# Two helices against a mostly helical target: a minibinder for a ComF family protein

The surface covered here is built mostly from target helices, with a few loops at its edges. It mixes oily patches, small residues such as alanine and serine, and several positively charged arginines. The target is a ComF family protein from *Corynebacterium poyangense*, and the sequence shown may be one domain of it. The binder is an 80-residue minibinder with three helices, of which the first and third face the target.

Target sequence: MELFVPRWCAGCRQPGSVLCADCQEQLRRIPQRITPRVDPHCPVFSLSPWNGPHREIVLDMKERANRAIRPYAGAVIGSAISYLQARGELPHRLTLVPAPTLPKNARRRGGDHITDICRFSGFPTKVALRHSGVQDSVGLSASQRRTNLSGGIRVYPCLAEISTEVVLVDDVVTTGATLAASTEVLVSGGVRVRAALTLAFA

Starting binder sequence: MSKEEKKKKRRKKIDKLLEEIYELMLKGNFKKADKTFDKILKILKKSGDFNKSAIEQIKKVKKKTKKSKKKFKKIFKKDE

Co-folded model of the target and the binder:
Amino acid sequence: MELFVPRWCAGCRQPGSVLCADCQEQLRRIPQRITPRVDPHCPVFSLSPWNGPHREIVLDMKERANRAIRPYAGAVIGSAISYLQARGELPHRLTLVPAPTLPKNARRRGGDHITDICRFSGFPTKVALRHSGVQDSVGLSASQRRTNLSGGIRVYPCLAEISTEVVLVDDVVTTGATLAASTEVLVSGGVRVRAALTLAFA
Amino acid sequence: MSKEEKKKKRRKKIDKLLEEIYELMLKGNFKKADKTFDKILKILKKSGDFNKSAIEQIKKVKKKTKKSKKKFKKIFKKDE
Repeated sequence: MELFVPRWCAGCRQPGSVLCADCQEQLRRIPQRITPRVDPHCPVFSLSPWNGPHREIVLDMKERANRAIRPYAGAVIGSAISYLQARGELPHRLTLVPAPTLPKNARRRGGDHITDICRFSGFPTKVALRHSGVQDSVGLSASQRRTNLSGGIRVYPCLAEISTEVVLVDDVVTTGATLAASTEVLVSGGVRVRAALTLAFA
Repeated sequence: MSKEEKKKKRRKKIDKLLEEIYELMLKGNFKKADKTFDKILKILKKSGDFNKSAIEQIKKVKKKTKKSKKKFKKIFKKDE
């Protein structure tokens, strides 16, 4: 390497690594069942309250387009899914569906970080959801309105390729509105949503 | 101790071992994680508390975990 670029830990900002050993240790939280204010009609599991390294990693991915941290987050998500499978909470066969990200934000962050996390988890992933960018149902048929039910979330045609139960993945859950809208759209499209999993809850 | 209480204790023991596997995987200690899966399978087969479907699910998770070893080592760089 002709140029040395220092790396700052995404969790604590100390120099020397993308994610230091202490922050890696703090990320090893067991997923826990939570209940969002808006009922998404599926179990929601989350790794952490909105604090510490989980919060800092999410912020770093969103605000600084840190792509180097995404494999770590993906490995944590993948391990959490395996843990839940072994506990009997999730089926062996499942497909991850990333929560939708606006295309503008994905380009600004060097790609969709939720999709990357899902792909780094090692589980089959289908990008079946998108934000329309416009919550506009005017001029749509009744059928088109059903696919466009909640907050401008729509499906991609690859939804038809999903033959397993789905796990929704997001970085943080707050009220649960996005998870609920996503679940509603997916169920309307003929898939079963078994659960949602997030890095943090607020 | 009743049969129900013994069964609950075995389930709690299995849950703790699963938590240990989660931590071991994220530390990159796949050898110990694999042995811990075998310990769970031994408890499940011996006790008869869980149906055959639960045993098969644990076996499948163990197999997938083993396949993830190279990927996790690359990410966490446990080996120096």

In the starting model, the binder's first helix runs past the target's R28 to P31 and S79 to R87. Y22 is its busiest residue: it touches seven target residues and hydrogen-bonds to the backbone of R29. The third helix follows the target from H92 and Q85 to Y72 and Q24.

Nothing described here has been checked at the bench; the structures and the effects of the edits are both model predictions. Each round tried edits on the parent sequence, meaning the best design so far.

## Around the target's A86, R87 and H92

The first round made E23I/I58Q, one edit on helix 1 and one on helix 3. The pair was predicted to be a large loss for binding, so the parent sequence stayed as it was. E23 had only a slight contact with the target's R28, and I58 rested against A86. The variant's model gave no dependable placement, so there are no new contacts to read. Losing a negative charge near R28 may have contributed, but the two edits cannot be separated.

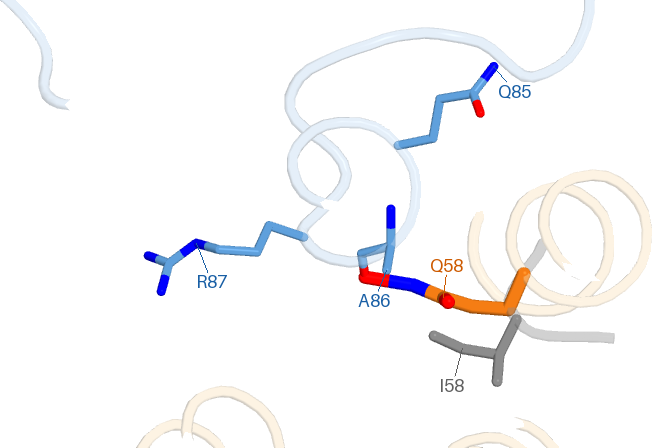
Close-up of the binder edit I58Q near the target's Q85, A86 and R87, with the old side chain in gray, the new one in orange and the target's residues in blue. These views use one predicted model apiece and draw its polar contacts as dashes; only those that persist from model to model count as bonds in the text.

Consider next L18A/F72W. It was predicted to hurt binding badly, and the parent sequence was kept. On helix 1, L18 lay against the target's Y83, A86 and R87; on helix 3, F72 touched A75. Alanine is much smaller than leucine and tryptophan larger than phenylalanine, so either change of size could have upset the fit. The model offered no trustworthy pose to show which mattered.

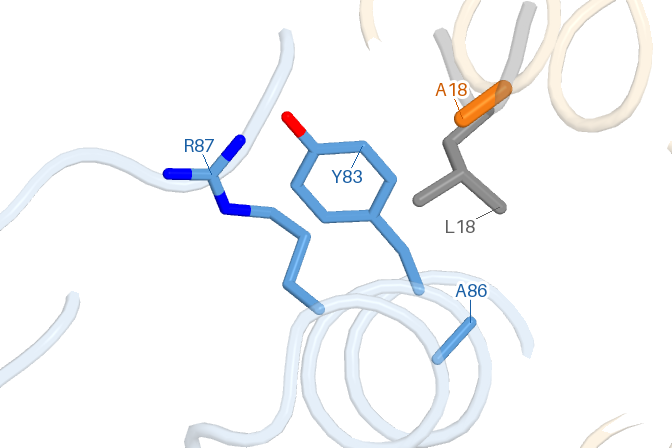
The binder edit L18A laid onto the earlier design's pose, beside the target's Y83, A86 and R87.

The third round's variant, I58W/K60H, was predicted to bind far less well than the parent sequence, which was retained. Both edits sit on helix 3, where I58 met A86 and K60 met H92. Tryptophan is much bulkier than isoleucine and may have been too large beside A86. That remains a guess, since the new pose was unreliable and K60H came with it.

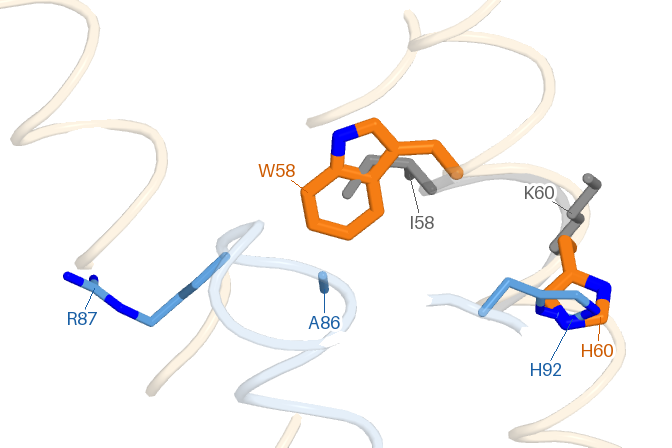
The binder edits I58W and K60H laid onto the earlier design's pose, near the target's A86, R87 and H92.

## From the target's arginine pair to F120

Y22R/K60N, the fourth round, was predicted to be a large loss for binding, and the parent sequence did not change. Y22R replaced the busiest side chain on helix 1 with a positively charged one, close to the target's R28 and R29. Repulsion between like charges is a likely contributor. K60N, at the H92 contact, changed too, and the variant had no reliable pose.

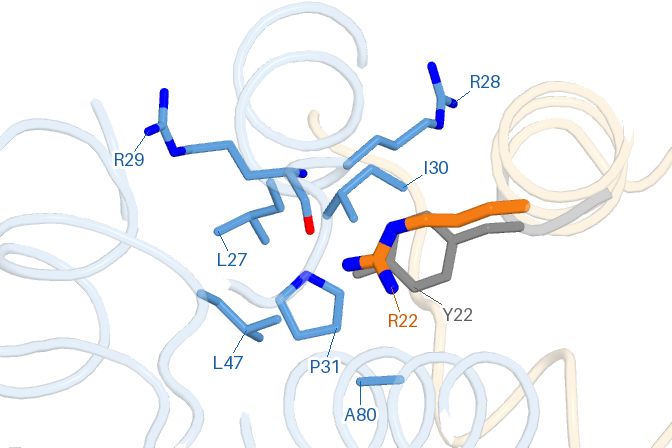
The binder edit Y22R laid onto the earlier design's pose, among target residues including R28, R29, I30 and P31.

Round five turned to Q57R/V61I, both on helix 3. The pair was predicted to hurt binding, and the parent sequence stayed. Q57 had hydrogen-bonded to the backbone of the target's Q85 and L90 and had also touched H92. R57 bonded instead to the backbone of Q85 and A86, losing L90 and H92. I61 kept Q85 and A86 but lost S82, and the nearby K64 lost its bond to the backbone of G122. The longer, charged arginine may have suited this spot less well than glutamine.

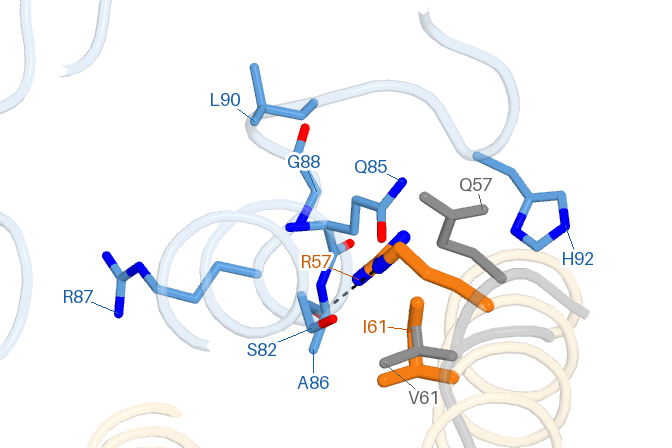
Close-up of the binder edits Q57R and V61I near target residues including S82, Q85, A86, L90 and H92.

The L26E/K71R variant of round six was predicted to bind far more weakly than the parent sequence, which was kept. On helix 1, L26 lay against the target's R28, V76 and S79. On helix 3, K71 touched F120 and hydrogen-bonded to its backbone. K71R preserved the positive charge, whereas L26E put a negative charge beside oily V76, a plausible source of trouble. No steady pose was available to test that idea.

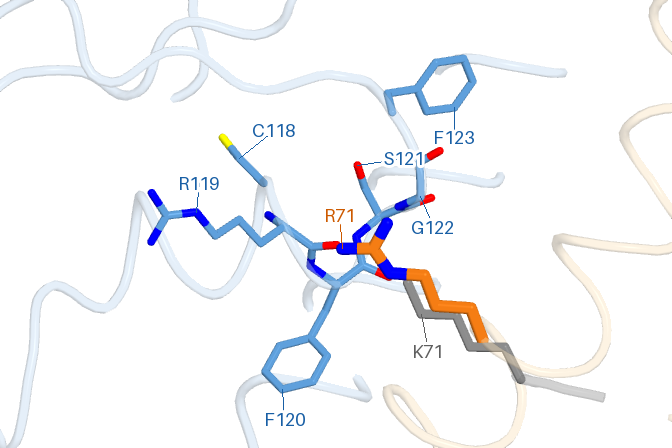
The binder edit K71R laid onto the earlier design's pose, near target residues including R119, F120 and S121.

## Around S82, Q85 and H92, and back to R28

In round seven, K60L/K64Q was predicted to be a gain for binding, and it became the new parent sequence. Both positions are on helix 3. L60 still touched the target's H92, as K60 had. Q64 gave up K64's bond to the backbone of G122 but hydrogen-bonded to S82 and Q85, while touching H92 and F123. A neutral, polar side chain plausibly suits those two polar neighbors, though the pair was never split.

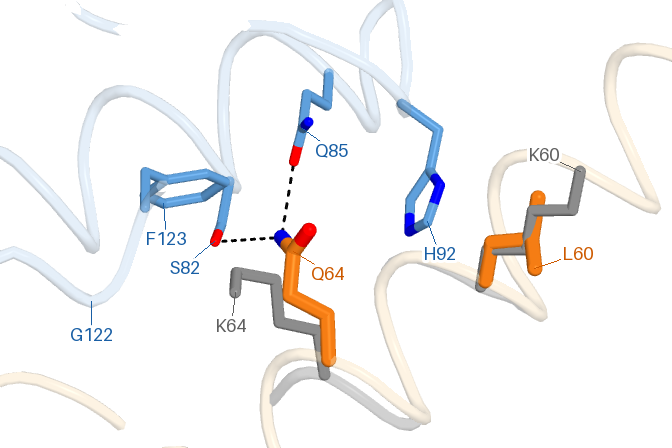
Close-up of the binder edits K64Q and K60L near the target's S82, Q85, H92, G122 and F123.

Round eight brought Y22R/K27N, both on helix 1. It was predicted to hurt binding severely, and the parent sequence held. K27 had sat near the target's R28 with a matching positive charge, so K27N removed one possible clash. Y22R, however, brought a new positive charge to the same region, which may have outweighed any relief. The model could not place the variant with confidence.

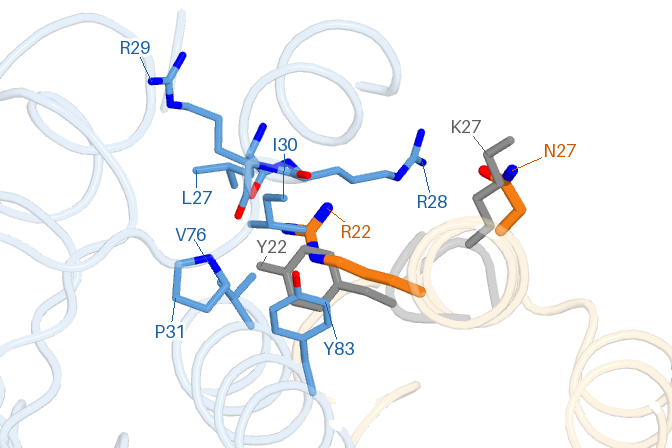
The binder edits Y22R and K27N laid onto the earlier design's pose, near target residues including R28, R29 and Y83.

The Q57Y/I75L variant of round nine was predicted to fall far below the parent sequence, which went forward unchanged. On helix 3, Y57 still touched the target's Q85 and H92 and bonded to the backbone of L90 and H92, but it lost the bond to the backbone of Q85. L75 kept every contact of I75 with P71 and Y72, and F72 gained S79. These modest changes do not explain so large a predicted loss.

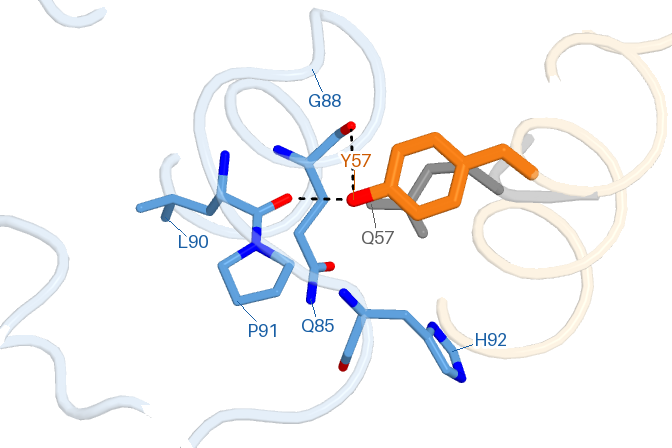
Close-up of the binder edit Q57Y near target residues including Q85, L90 and H92.

## Helix 1 against R87, Y83 and R29

L18N/L60S, in round ten, was predicted to be a large loss for binding, leaving the parent sequence in place. L18 sat against the target's Y83, A86 and R87, and L60 against H92. Both edits replaced an oily side chain with a smaller or more polar one, which probably weakened nonpolar contact. Without a dependable pose, their shares cannot be divided.

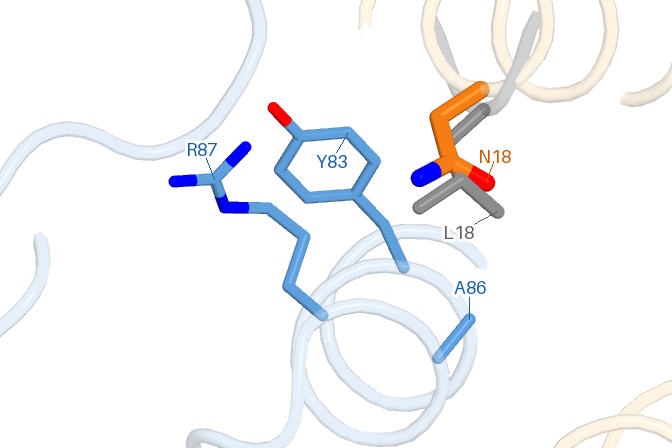
The binder edit L18N laid onto the earlier design's pose, beside the target's Y83, A86 and R87.

Round eleven tested R11S/L18S on helix 1. This pair, too, was predicted to hurt binding greatly, and the parent sequence remained. R11 hydrogen-bonded to the backbone of the target's R87, despite the like charges nearby, and L18 touched the same arginine. Serine is small and polar, so it offers little to replace leucine's oily surface. R11S may also have mattered, and the pose was too uncertain to tell.

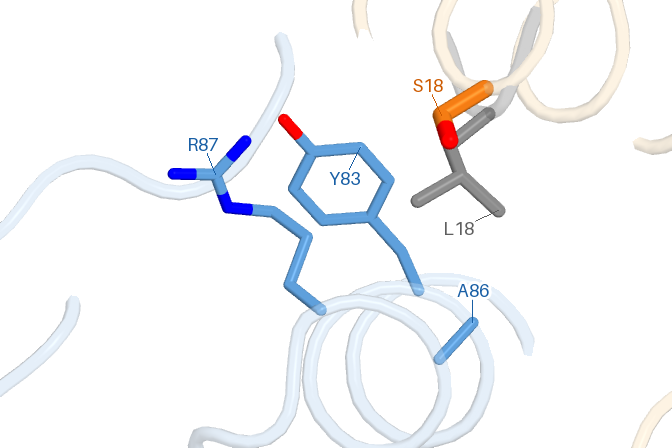
The binder edit L18S laid onto the earlier design's pose, beside the target's Y83, A86 and R87.

Round twelve's variant, Y22V/M25T, was predicted to bind much less well than the parent sequence, which was not replaced. Valine has neither the aromatic ring nor the hydroxyl group of Y22, so it could not be expected to serve all of tyrosine's contacts between the target's R28 and Y83. M25 had a smaller role, touching S79. The new arrangement could not be modelled reliably.

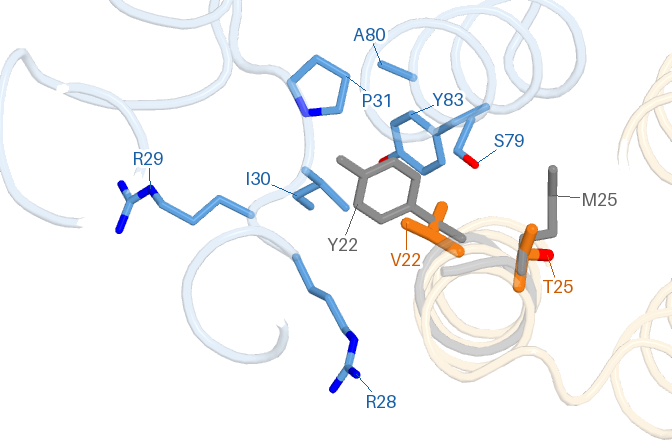
The binder edits Y22V and M25T laid onto the earlier design's pose, near target residues including R29, P31, S79 and Y83.

## The H92 side and the middle of the interface

L60A/Q64N, the thirteenth round, was predicted to be a loss for binding, and the parent sequence stayed. A60 still touched the target's H92. N64 hydrogen-bonded to H92 but lost Q64's bonds to S82 and Q85 and its contact with F123. Asparagine is shorter than glutamine, which may account for those losses, although L60A also changed.

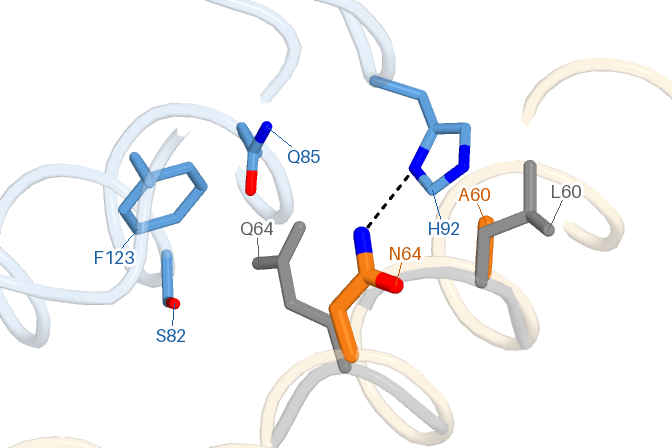
Close-up of the binder edits Q64N and L60A near the target's S82, Q85, H92 and F123.

Next came Y22L/Q64Y, joining helix 1 and helix 3. It was predicted to hurt binding heavily, and the parent sequence was kept. Leucine is oily but lacks tyrosine's ring and hydroxyl, so the hydrogen bond to the backbone of the target's R29 could not be kept by that side chain. Q64Y put a bulky ring where glutamine had bonded to S82 and Q85. Either edit could be to blame, and the model settled on no firm pose.

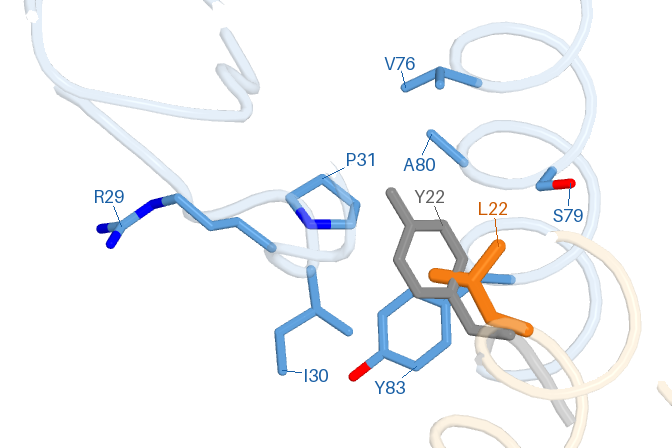
The binder edit Y22L laid onto the earlier design's pose, near target residues including R29, P31, S79 and Y83.

The Q57H/F72W variant of round fifteen was predicted to do far worse than the parent sequence, which was retained. Both positions are on helix 3: Q57 reached the target's Q85, L90 and H92, while F72 touched A75. Histidine's ring differs in shape from glutamine's flexible chain and may not have reached the same partners. F72W is an equally open suspect, as no reliable contacts were modelled.

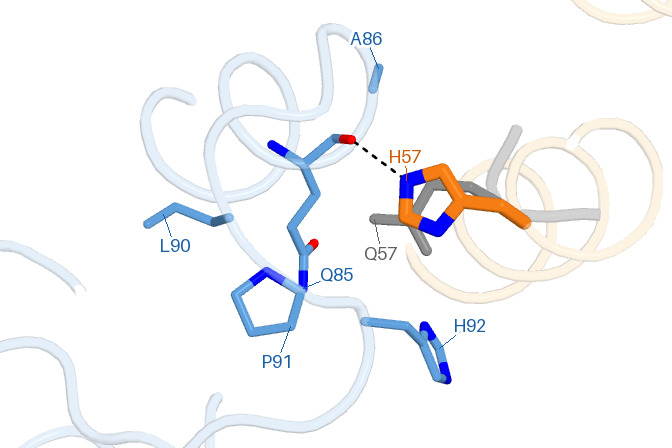
Close-up of the binder edit Q57H near the target's Q85, A86, L90, P91 and H92.

## The end of helix 3 and the rest of its face

In round sixteen, L60N/D79F was predicted to be a gain for binding, and it became the parent sequence. N60 still touched the target's H92. D79, near the end of helix 3, had no steady target contact, whereas F79 met L19, A68, I69 and Y72, and its backbone hydrogen-bonded to Q24. I75 lost its backbone bond to Y72. An aromatic side chain among oily neighbors is the likeliest source of the gain, though L60N came with it.

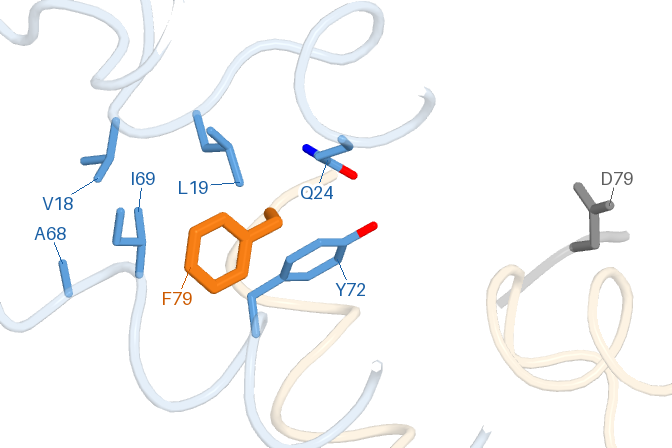
The binder edit D79F, with the old binder laid onto the new pose, near target residues including L19, A68, I69 and Y72.

Round seventeen returned to L18A/F72W, now on a different parent sequence. This time it was predicted to leave binding about the same, and the parent was not replaced. A18 kept the target's Y83 but lost A86 and R87. W72 kept A75, G78 and S121, added S79 and F123, and bonded to the backbone of S121. The larger ring's new contacts may have offset the smaller alanine's losses.

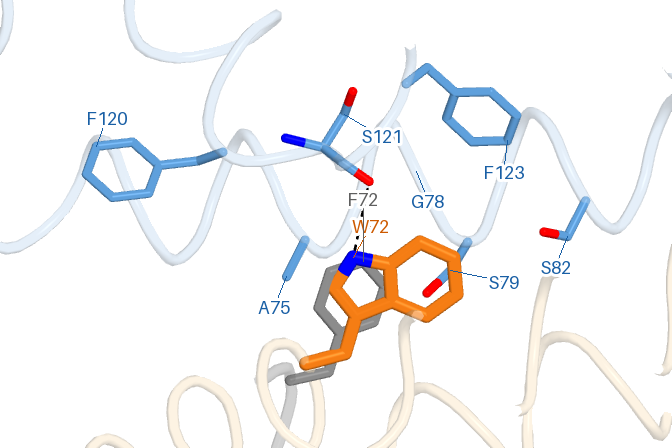
Close-up of the binder edit F72W near target residues including A75, G78, S79, S121 and F123.

The L44Y/I58Q variant of round eighteen was predicted to bind about as well as the parent sequence, which stayed in place. Position 44, on helix 2, had no steady target contact before or after. Q58 still touched the target's A86 and gained a hydrogen bond to its backbone, which may have made up for the lost oily surface.

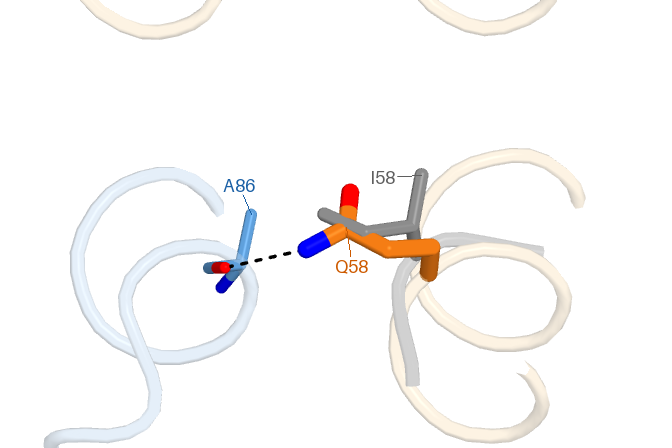
Close-up of the binder edit I58Q beside the target's A86.

The best design overall was therefore the parent sequence set in round sixteen. It differs from the start by K60N, K64Q and D79F, and was predicted to be far better, with a confidently modelled interface.

Final binder sequence: MSKEEKKKKRRKKIDKLLEEIYELMLKGNFKKADKTFDKILKILKKSGDFNKSAIEQIKNVKKQTKKSKKKFKKIFKKFE

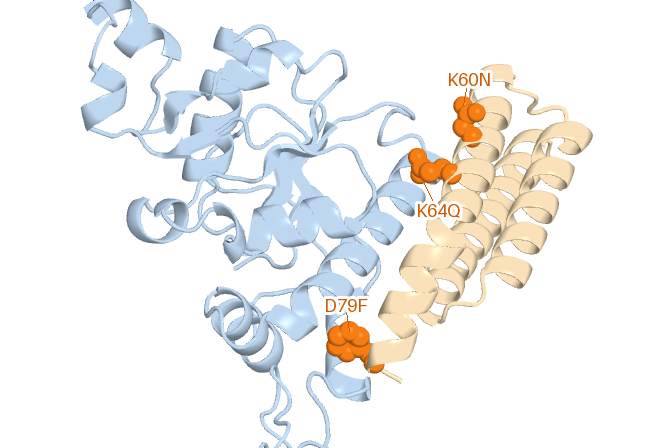
The whole final complex, with the target in pale blue, the binder in pale orange and the side chains that differ from the start as orange spheres.

## What this target wants from a binder

The predictions favor a tyrosine at binder position 22, facing the target's R28 to P31 and S79 to Y83. Arginine, valine and leucine there all came with large predicted losses, though always beside a second edit. A new positive charge next to R28 and R29 looks especially unwise.

Position 18 favors an oily side chain against Y83, A86 and R87. Polar replacements fared badly, while alanine was tolerated only in the later parent, alongside F72W. Position 26 also appears to prefer an oily residue near V76, on the evidence of one paired test.

On helix 3, glutamine suits position 57, where it reaches the backbone of both Q85 and L90; arginine, tyrosine and histidine all came with losses. Glutamine also suits position 64, beside S82 and Q85, where asparagine and tyrosine did not do as well. At position 79, a large aromatic residue is favored among L19, A68, I69 and Y72.

Other positions are less settled. Position 60 touched H92 with several different side chains, and no test isolated its effect. Position 58 accepted glutamine in the later parent, but tryptophan came with a large loss. Position 72 can carry phenylalanine or, in the later parent, tryptophan. The safest course the predictions suggest is to keep the contacts of Y22, Q57 and Q64, fill the oily patch near position 79, and avoid adding positive charge beside the target's arginines.